User: What is the target? Here are the sequences.

Target: MSGAAWGAAEKMDCSHFVVLLSRRQAALQEDYRRRMWADIHGFGPEAVQIREGVFADFARNDFALGESPRAFDDWAAKQAYIALANMMTAAALIGIDSTPVEGFNAAEANRLLAEKGLIDPELCQVAVMAAFGYRAAEPRPKTRLPAEEVIRWIE

Starting binder: SMKIFIFVVDPLDDGETLNIVVERDGDEITLRLSSLDDTLAIAIAELLIDIAKDRNDGDDLRIEIVRV

A model of the two together, with the target as the first chain:
């Protein structure tokens, strides 16, 4: 099995498998942005115009999201990782185990979801996956680089 | 049998702060949300509630969602 999303899920010993999707640049154009700001968030026309200008400047100048076909999509996928971190942290606070899953082929995962009618791969993509549940066995202890190599306080 | 949860994350969210307060009192867990229109917070809460139902040692956790 080529490591598509369902194959990865079937190999995990978990009760719940999460697929986080992010929108691609084609799905985040002016009509989508205006809907979000005006209709969903309820901003008036002047505020929407300001937000369009701020977003355009941010995308072009601050994060250079137009520098490659992939740059915009990768930025949107980072938001999915933030959502995942929130899910994992909230789960940990109530005793639920979790682990991120990146051991899949992205093109195969997107193709499989598209074949099932769950995404339009020109508008959405898989950003990351994760397994949640109560572990049957204890994991190995966490080990990371020493604190003095990764933490610096600036006063 | 494993459940699959699919969620689309929007990068154009109005706010950057996730407003979920997790309170634990023994077997009772309360997830307090600032808004029932916060779809990310709702998605997290619904996922966690469903996982907690599958606990191996039975139903020792009660989880409710409340609006602050």
């Amino acid at each position: 099995m080529s490591g598509a999303a369902w194959g990865a899920a079937e190999k995990m010993d978990c009760s719940h498998f999460v697929v986080l999707l992010s929108r691609r640049q084609a799905a985040l154009q002016e009509d989508y942005r205006r809907r979000m700001w005006a209709d969903i968030h309820g901003f008036g026309p002047e505020a929407v115009q300001i937000r369009e200008g701020v977003f355009a400047d941010f995308a072009r100048n601050d994060f250079a999201l137009g520098e490659s076909p992939r740059a915009f999509d990768d930025w949107a996928a980072k938001q999915a990782y933030i959502a995942l971190a929130n899910m994992m942290t909230a789960a940990a606070l109530i005793g639920i185990d979790s682990t991120p899953v990146e051991g899949f082929n992205a093109a195969e995962a997107n193709r499989l979801l598209a074949e099932k009618g769950l995404i339009d791969p020109e508008l959405c993509q898989v950003a990351v996956m994760a397994a949640f549940g109560y572990r049957a066995a204890e994991p190995r202890p966490k080990t990371r680089l020493p604190a003095e190599e990764v933490i610096r306080w600036i006063e | 049998s494993m459940k699959i949860f699919i969620f689309v994350v929007d990068p154009l969210d109005d706010g950057e702060t996730l407003n979920i307060v997790v309170e634990r009192d023994g077997d009772e867990i309360t997830l307090r949300l600032s808004s029932l229109d916060d779809t990310l917070a709702i998605a997290i809460a619904e996922l966690l509630i469903d996982i907690a139902k599958d606990r191996n040692d039975g139903d020792d956790l009660r989880i409710e969602i409340v609006r602050v």

Reply: It is a nitroreductase family protein from Neisseriaceae, possibly a single domain, paired with a 68-residue minibinder. The structures and binding effects here, however plausible, are computed rather than measured.

User: Where is the site?

Reply: The binder's first strand pairs with the target strand running from Ser15 to Arg23. The following loop reaches toward the target's Tyr32 and Trp75, and the binder's helix lies against the target's Met87, Ile94 and Phe132.

Each round modifies the working design, the best so far, and only improvements carry forward. Mutated residues belong to the binder, and the partners named for them belong to the target.

User: Leu47, on the helix, rests against His16, Val18 and Phe132. I say L47F would impair recognition. True?

Reply: True, recognition is predicted to suffer. Phenylalanine keeps those partners and adds Met87, but the binder's Phe5, Leu40 and Ile44 lose contacts. The ring may crowd its neighbors.

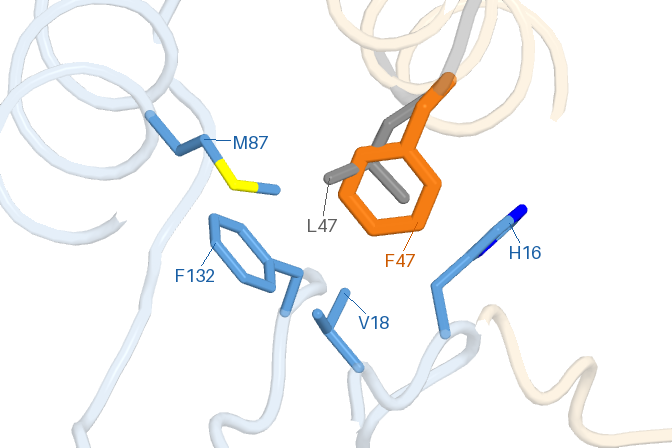
L47F near His16, Val18, Met87 and Phe132, with the old side chain gray, the new one orange and target residues blue. These views use one predicted model apiece and draw its polar contacts as dashes; only those that persist from model to model count as bonds in the text.

User: Leu40 touches Ala83. Where does L40K land relative to the working design?

Reply: On par in the predictions, so it is not kept. Lysine finds no steady partner, suggesting that the Ala83 contact is dispensable.

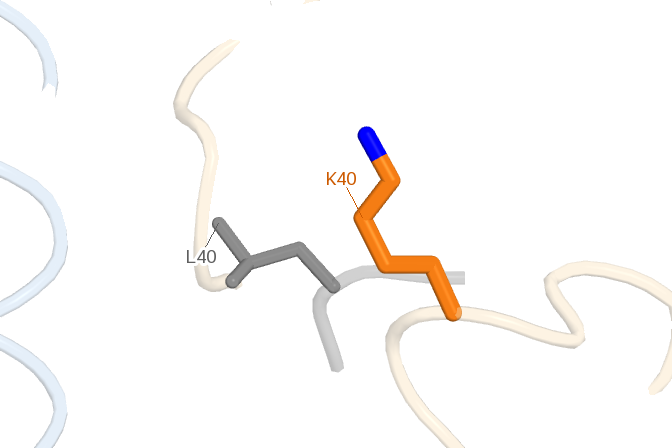
L40K, with the old binder overlaid on the new pose and no target residue near enough to draw.

User: Phe7 pairs its backbone with Val19 and Leu21 and leans on Leu20 and Met87, while Leu61 grazes Ile94 and Tyr134. Can you tell me whether F7V with L61R damages the interface?

Reply: Yes, predicted binding suffers. Val7 keeps only the backbone bonds, and Arg61 has no stable contact. Lost hydrophobic packing at either position could contribute.

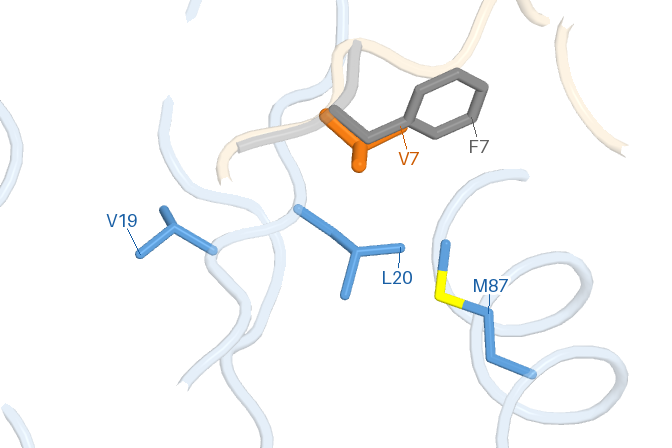
F7V beside the target's Val19, Leu20 and Met87.

User: Val9 pairs with Leu21 and touches Gln79, Ala80 and Ala83. Leu12 meets Tyr32, Arg33 and Phe55, and Leu18 meets Asn86. Do V9L, L12F and L18I enhance binding?

Reply: No, predicted binding is about unchanged. Leu9 gains backbone pairing with Arg23 but leaves Gln79, Phe12 trades Tyr32 for partners including Trp37 and Trp75, and Ile18 stays on Asn86. Gains and losses may cancel.

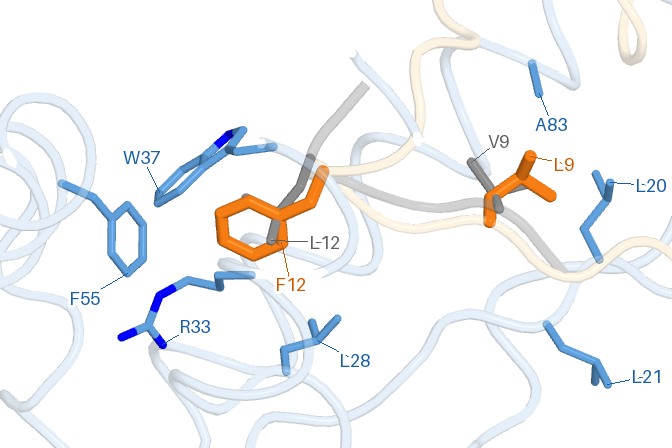
L12F and V9L with the target's Leu21, Trp37, Phe55 and Ala83.

User: Phe5 pairs with Phe17 and Val19 and covers Val18, while Arg55 lies against Tyr134. F5D with R55K would impair recognition. True?

Reply: True, the prediction is far worse, and the binder's placement becomes uncertain. Aspartate suits strands poorly and brings charge to a greasy surface, which makes it the likelier cause, though it is not tested alone.

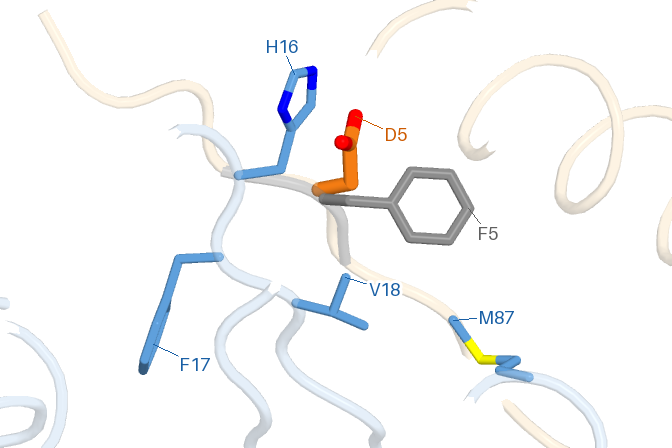
F5D near the target's His16, Phe17, Val18 and Met87.

User: Leu48 sits against Ala90, Ala91 and Ile94, and Ile51 against His16, Ile96, Phe132 and Tyr134. Where does L48Q with I51V land?

Reply: Below the working design, as modelled. Gln48 hydrogen-bonds to the Met87 backbone but leaves Ala90 and Ile94, and Val51 loses Phe132. A polar bond may not repay the lost hydrophobic contact.

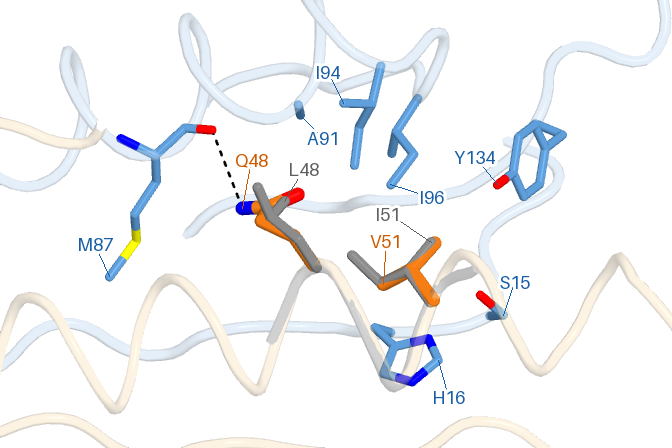
I51V and L48Q with the target's Met87, Ala91, Ile96 and Tyr134.

User: Arg24 has no steady partner, and Leu48 has the patch around Ala91. Does R24W with L48F damage the interface?

Reply: Yes, binding is expected to suffer. Trp24 stays unengaged, while Phe48 adds Ile96 and Phe132. The added contacts don't explain the decline, though the ring may fit awkwardly.

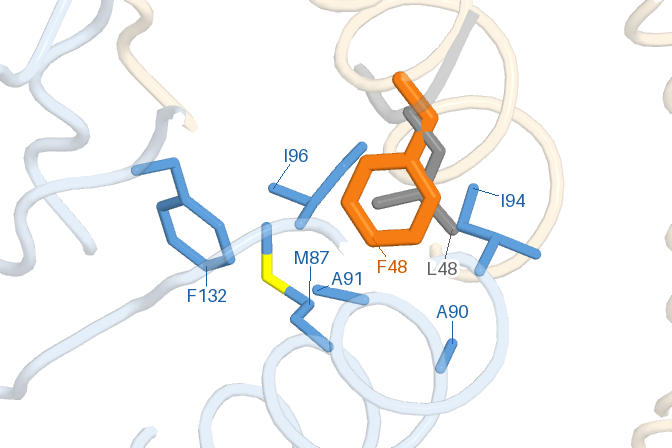
L48F among the target's Ala90, Ala91, Ile94, Ile96 and Phe132.

User: Ile4 touches Trp6, Arg24 nothing steadily, and Arg55 touches Tyr134. Do I4V, R24A and R55V enhance binding?

Reply: No, they reduce predicted binding. Val4 keeps Trp6, Ala24 remains free, and Val55 only brushes Gly133. Losing Tyr134 may matter, but the effects cannot be separated.

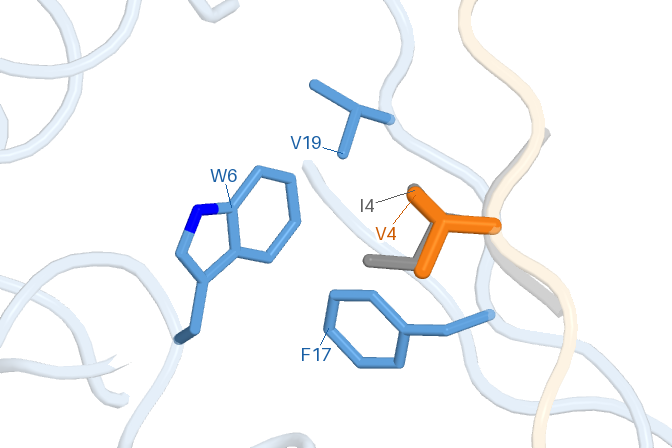
I4V beside the target's Trp6, Phe17 and Val19.

User: Leu12 contacts Tyr32, Arg33 and Phe55, Val22 contacts Leu93, and Ile44 contacts Asn86 and Met87. L12F, V22I and I44L would impair recognition. True?

Reply: True, according to the prediction. Phe12 again reaches Trp37 and Trp75, Ile22 keeps Leu93, and Leu44 trades Asn86 for Ala90. Since L12F also appears in a neutral combination, suspicion leans toward the other mutations.

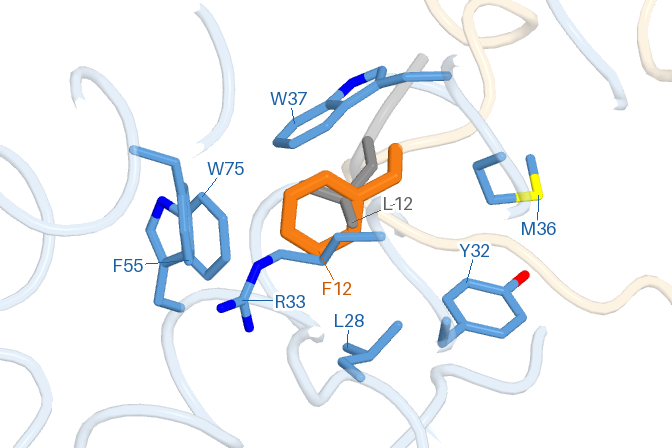
L12F among the target's Tyr32, Arg33, Trp37, Phe55 and Trp75.

User: Ile51 nestles among His16, Ile96, Phe132 and Tyr134. Where does I51M land?

Reply: Below the working design in predicted binding. Methionine replaces packing against Tyr134 with a backbone hydrogen bond. Isoleucine's size and branched shape together probably fit this spot better.

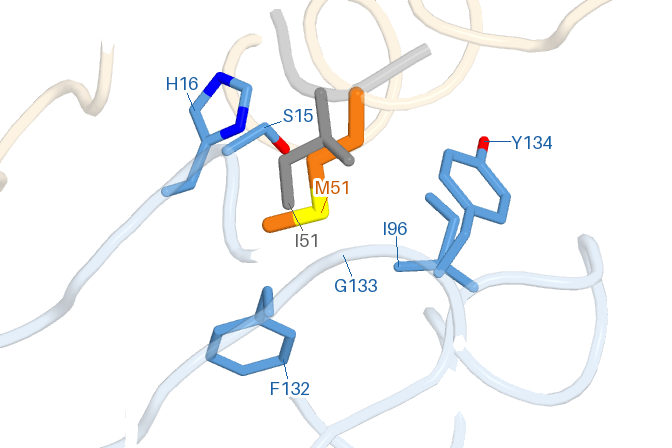
I51M with the target's His16, Ile96, Phe132 and Tyr134.

User: Back to Phe5 on Val18 and Arg55 on Tyr134. Can you say whether F5E with R55Q damages the interface?

Reply: Yes, modelled binding suffers. Glu5 preserves the strand pairing but loses Val18, and Gln55 moves to Ile96. The result is consistent with position 5 preferring a nonpolar side chain.

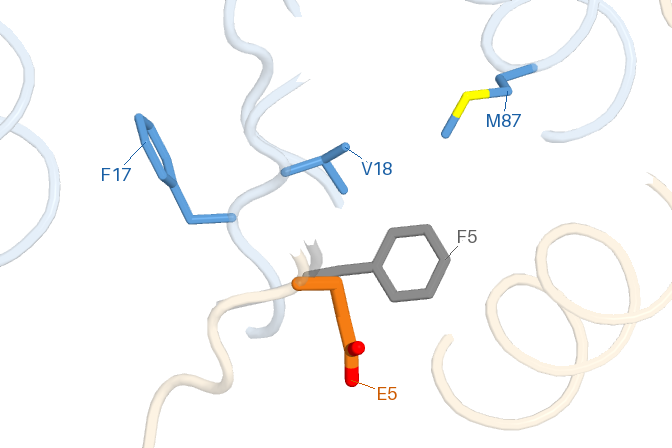
F5E near the target's Phe17, Val18 and Met87.

User: Leu12 lies on Tyr32, Arg33 and Phe55, and Leu47 on His16, Val18 and Phe132. Does L12Y with L47S enhance binding?

Reply: No, predicted binding drops sharply, and no reliable arrangement emerges. Small, polar serine probably leaves a hydrophobic patch uncovered, although tyrosine could share the blame.

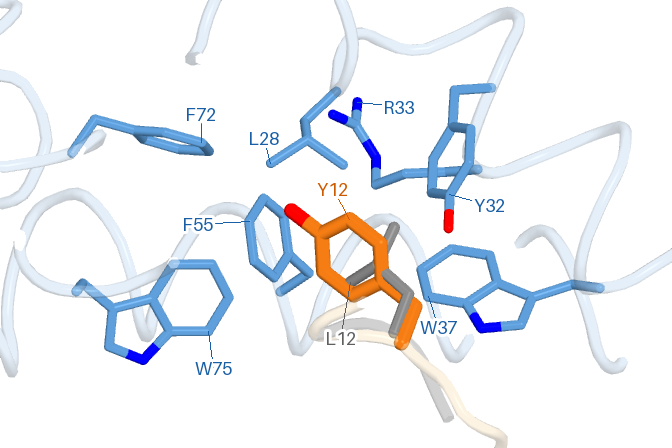
L12Y near the target's Tyr32, Arg33, Trp37 and Phe55.

User: Phe5 covers Val18, Leu18 meets Asn86, and Arg55 meets Tyr134. F5N, L18I and R55A would impair recognition. True?

Reply: True, recognition is predicted to weaken. Ile18 adds Ala83 and Ala55 retains Tyr134, but Asn5 loses Val18. Even an uncharged polar residue may be unwelcome there.

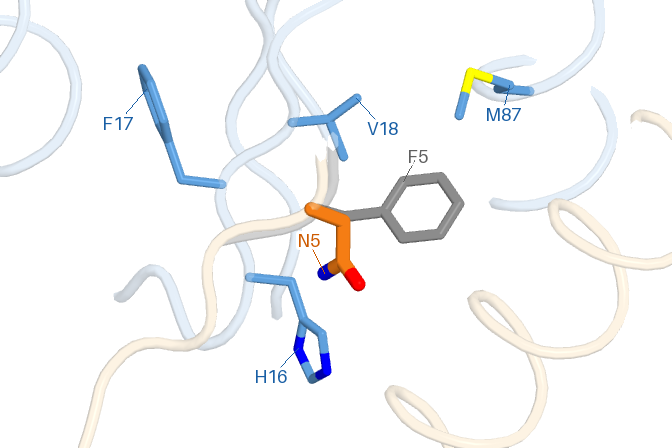
F5N beside the target's His16, Phe17, Val18 and Met87.

User: Phe5 touches Val18, Ile6 touches Leu21, and Pro11 touches Leu28, Trp75, Ala76 and Gln79. Where do F5M, I6L and P11K land?

Reply: Above the working design in the predictions, so all three carry forward. Met5 keeps Val18, Leu6 shifts to Val19 and Leu118, and Lys11 retains only Trp75. The binder's Ile20 also gains Ala90 and Leu93. Hydrophobic repacking may explain the gain, but no single mutation can be credited.

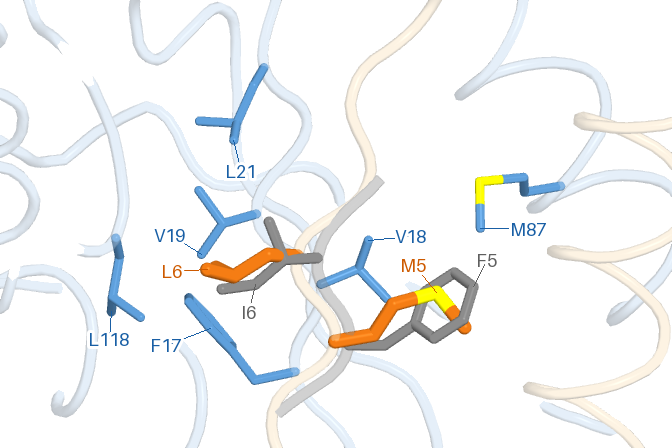
F5M and I6L with the target's Val18, Val19, Leu21 and Leu118.

User: Ile44 rests on Asn86 and Met87. Does I44T damage the interface?

Reply: No, it benefits predicted binding and joins the working design. Threonine keeps only Met87, while the binder's Leu40 gains Met87 and its Ile20 gains Thr89. The smaller side chain may let its neighbors settle closer.

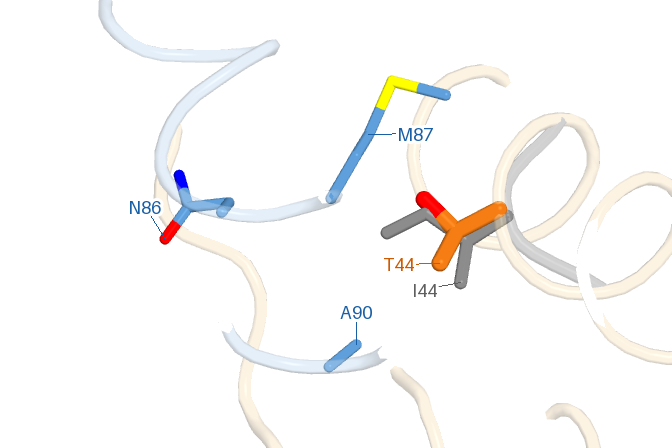
I44T beside the target's Asn86, Met87 and Ala90.

User: Ile4 now touches Met1, and Leu47 still touches His16, Val18 and Phe132. Does I4L with L47Q enhance binding?

Reply: No, computed binding falls steeply. Leu4 moves to Phe17, and Gln47 keeps only His16. As with serine, a polar residue at position 47 is the likely problem, though neither appears alone.

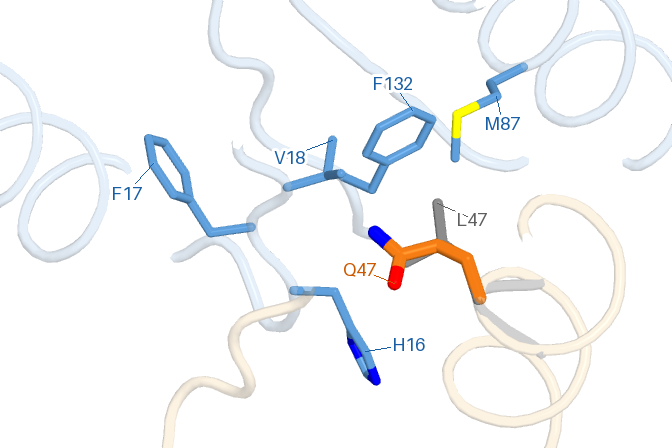
L47Q near the target's His16, Val18 and Phe132.

User: Phe7 pairs with Val19 and Leu21 and contacts Met87, while Asp59 has no steady partner. F7V with D59R would impair recognition. True?

Reply: True, as modelled. Val7 keeps the pairing but loses Met87, the binder's Met5 loses Val18, and Arg59 finds no partner. Thinner packing may contribute, as may the charge reversal.

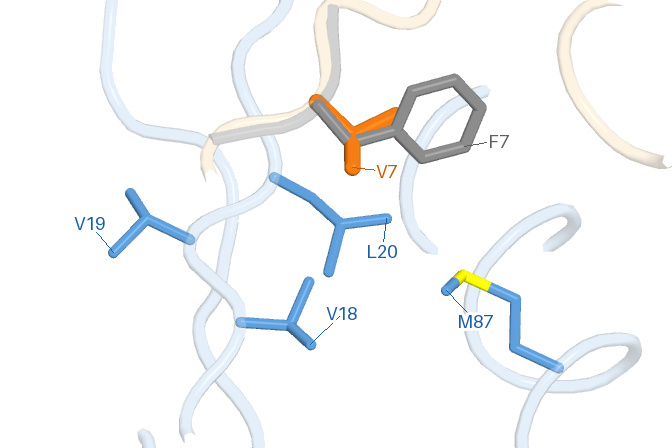
F7V with the target's Val18, Val19, Leu20 and Met87.

User: Lys11 just brushes Trp75, and Glu16 grazes Ile82 and Asn86. Where does K11P with E16Q land?

Reply: Above the working design by prediction, and both are kept. The restored proline regains Leu28, Ala76 and Gln79 alongside Trp75. Gln16 hydrogen-bonds to Gln79, forms a backbone hydrogen bond with Asn86, and lies against Ile82 and Ala83. Proline may steady the loop, while a neutral amide is easier to bury than a charge. Either could drive the gain.

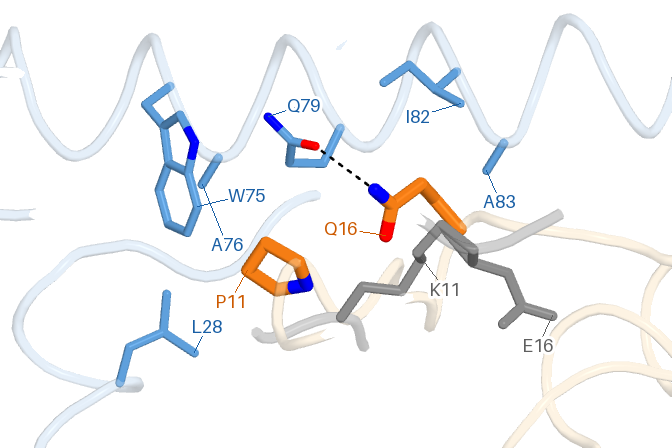
E16Q and K11P with the target's Leu28, Trp75, Gln79 and Ile82.

User: Phe7 still touches Met87, and Arg55 touches Tyr134. Can you tell me whether F7V with R55E damages the interface?

Reply: No, predicted binding holds, but without a gain they are not kept. Val7 again loses Met87, and Glu55 stays on Tyr134. The ring therefore seems dispensable in this setting, unless glutamate offsets its loss.

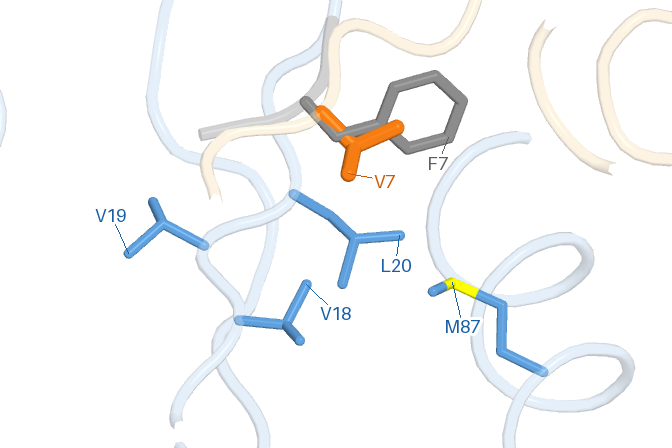
F7V near the target's Val18, Val19, Leu20 and Met87.

User: Which design is best overall?

Reply: The one carrying F5M, I6L, E16Q and I44T, with Pro11 restored. It is predicted to bind far better than the start, with a confidently modelled interface.

Final binder: SMKIMLFVVDPLDDGQTLNIVVERDGDEITLRLSSLDDTLAIATAELLIDIAKDRNDGDDLRIEIVRV

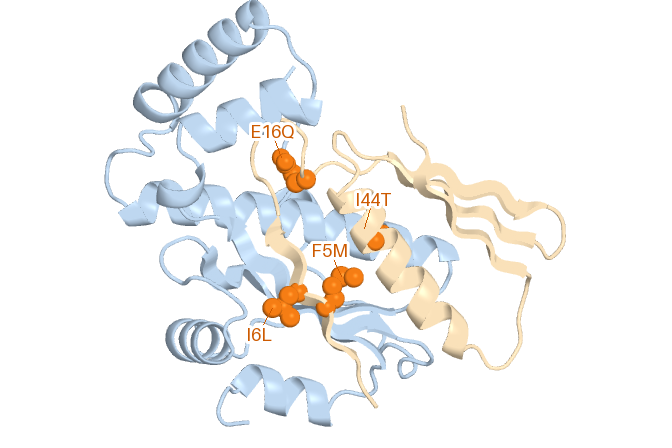
The final complex, with the target pale blue, the binder pale orange and side chains that differ from the start as orange spheres.

User: So what does this target want from a binder?

Reply: The predictions favor a strand, binder residues 3 to 9, paired with the target's Ser15 to Leu21. Position 5 does best with a hydrophobic side chain such as methionine over Val18, and Leu6 reaches Val19 and Leu118. Phenylalanine is the safer choice at 7, since no combination with valine improves.

On the binder's helix, they favor Leu47, Leu48 and Ile51 against the target's Val18, Ala91, Ile94, Ile96 and Phe132, with the smaller threonine at 44 beside Met87. In the loop, the best design sets Pro11 against the target's Trp75 and a neutral, hydrogen-bonding Gln16 against its Gln79. Binder positions 40 and 55 appear more tolerant.

The predictions argue against polar or charged residues at 5, 47 and 48, phenylalanine at 47 or 48, and valine or methionine at 51, although much of that evidence comes from combined mutations. Fit appears to matter more than simply touching more of the target.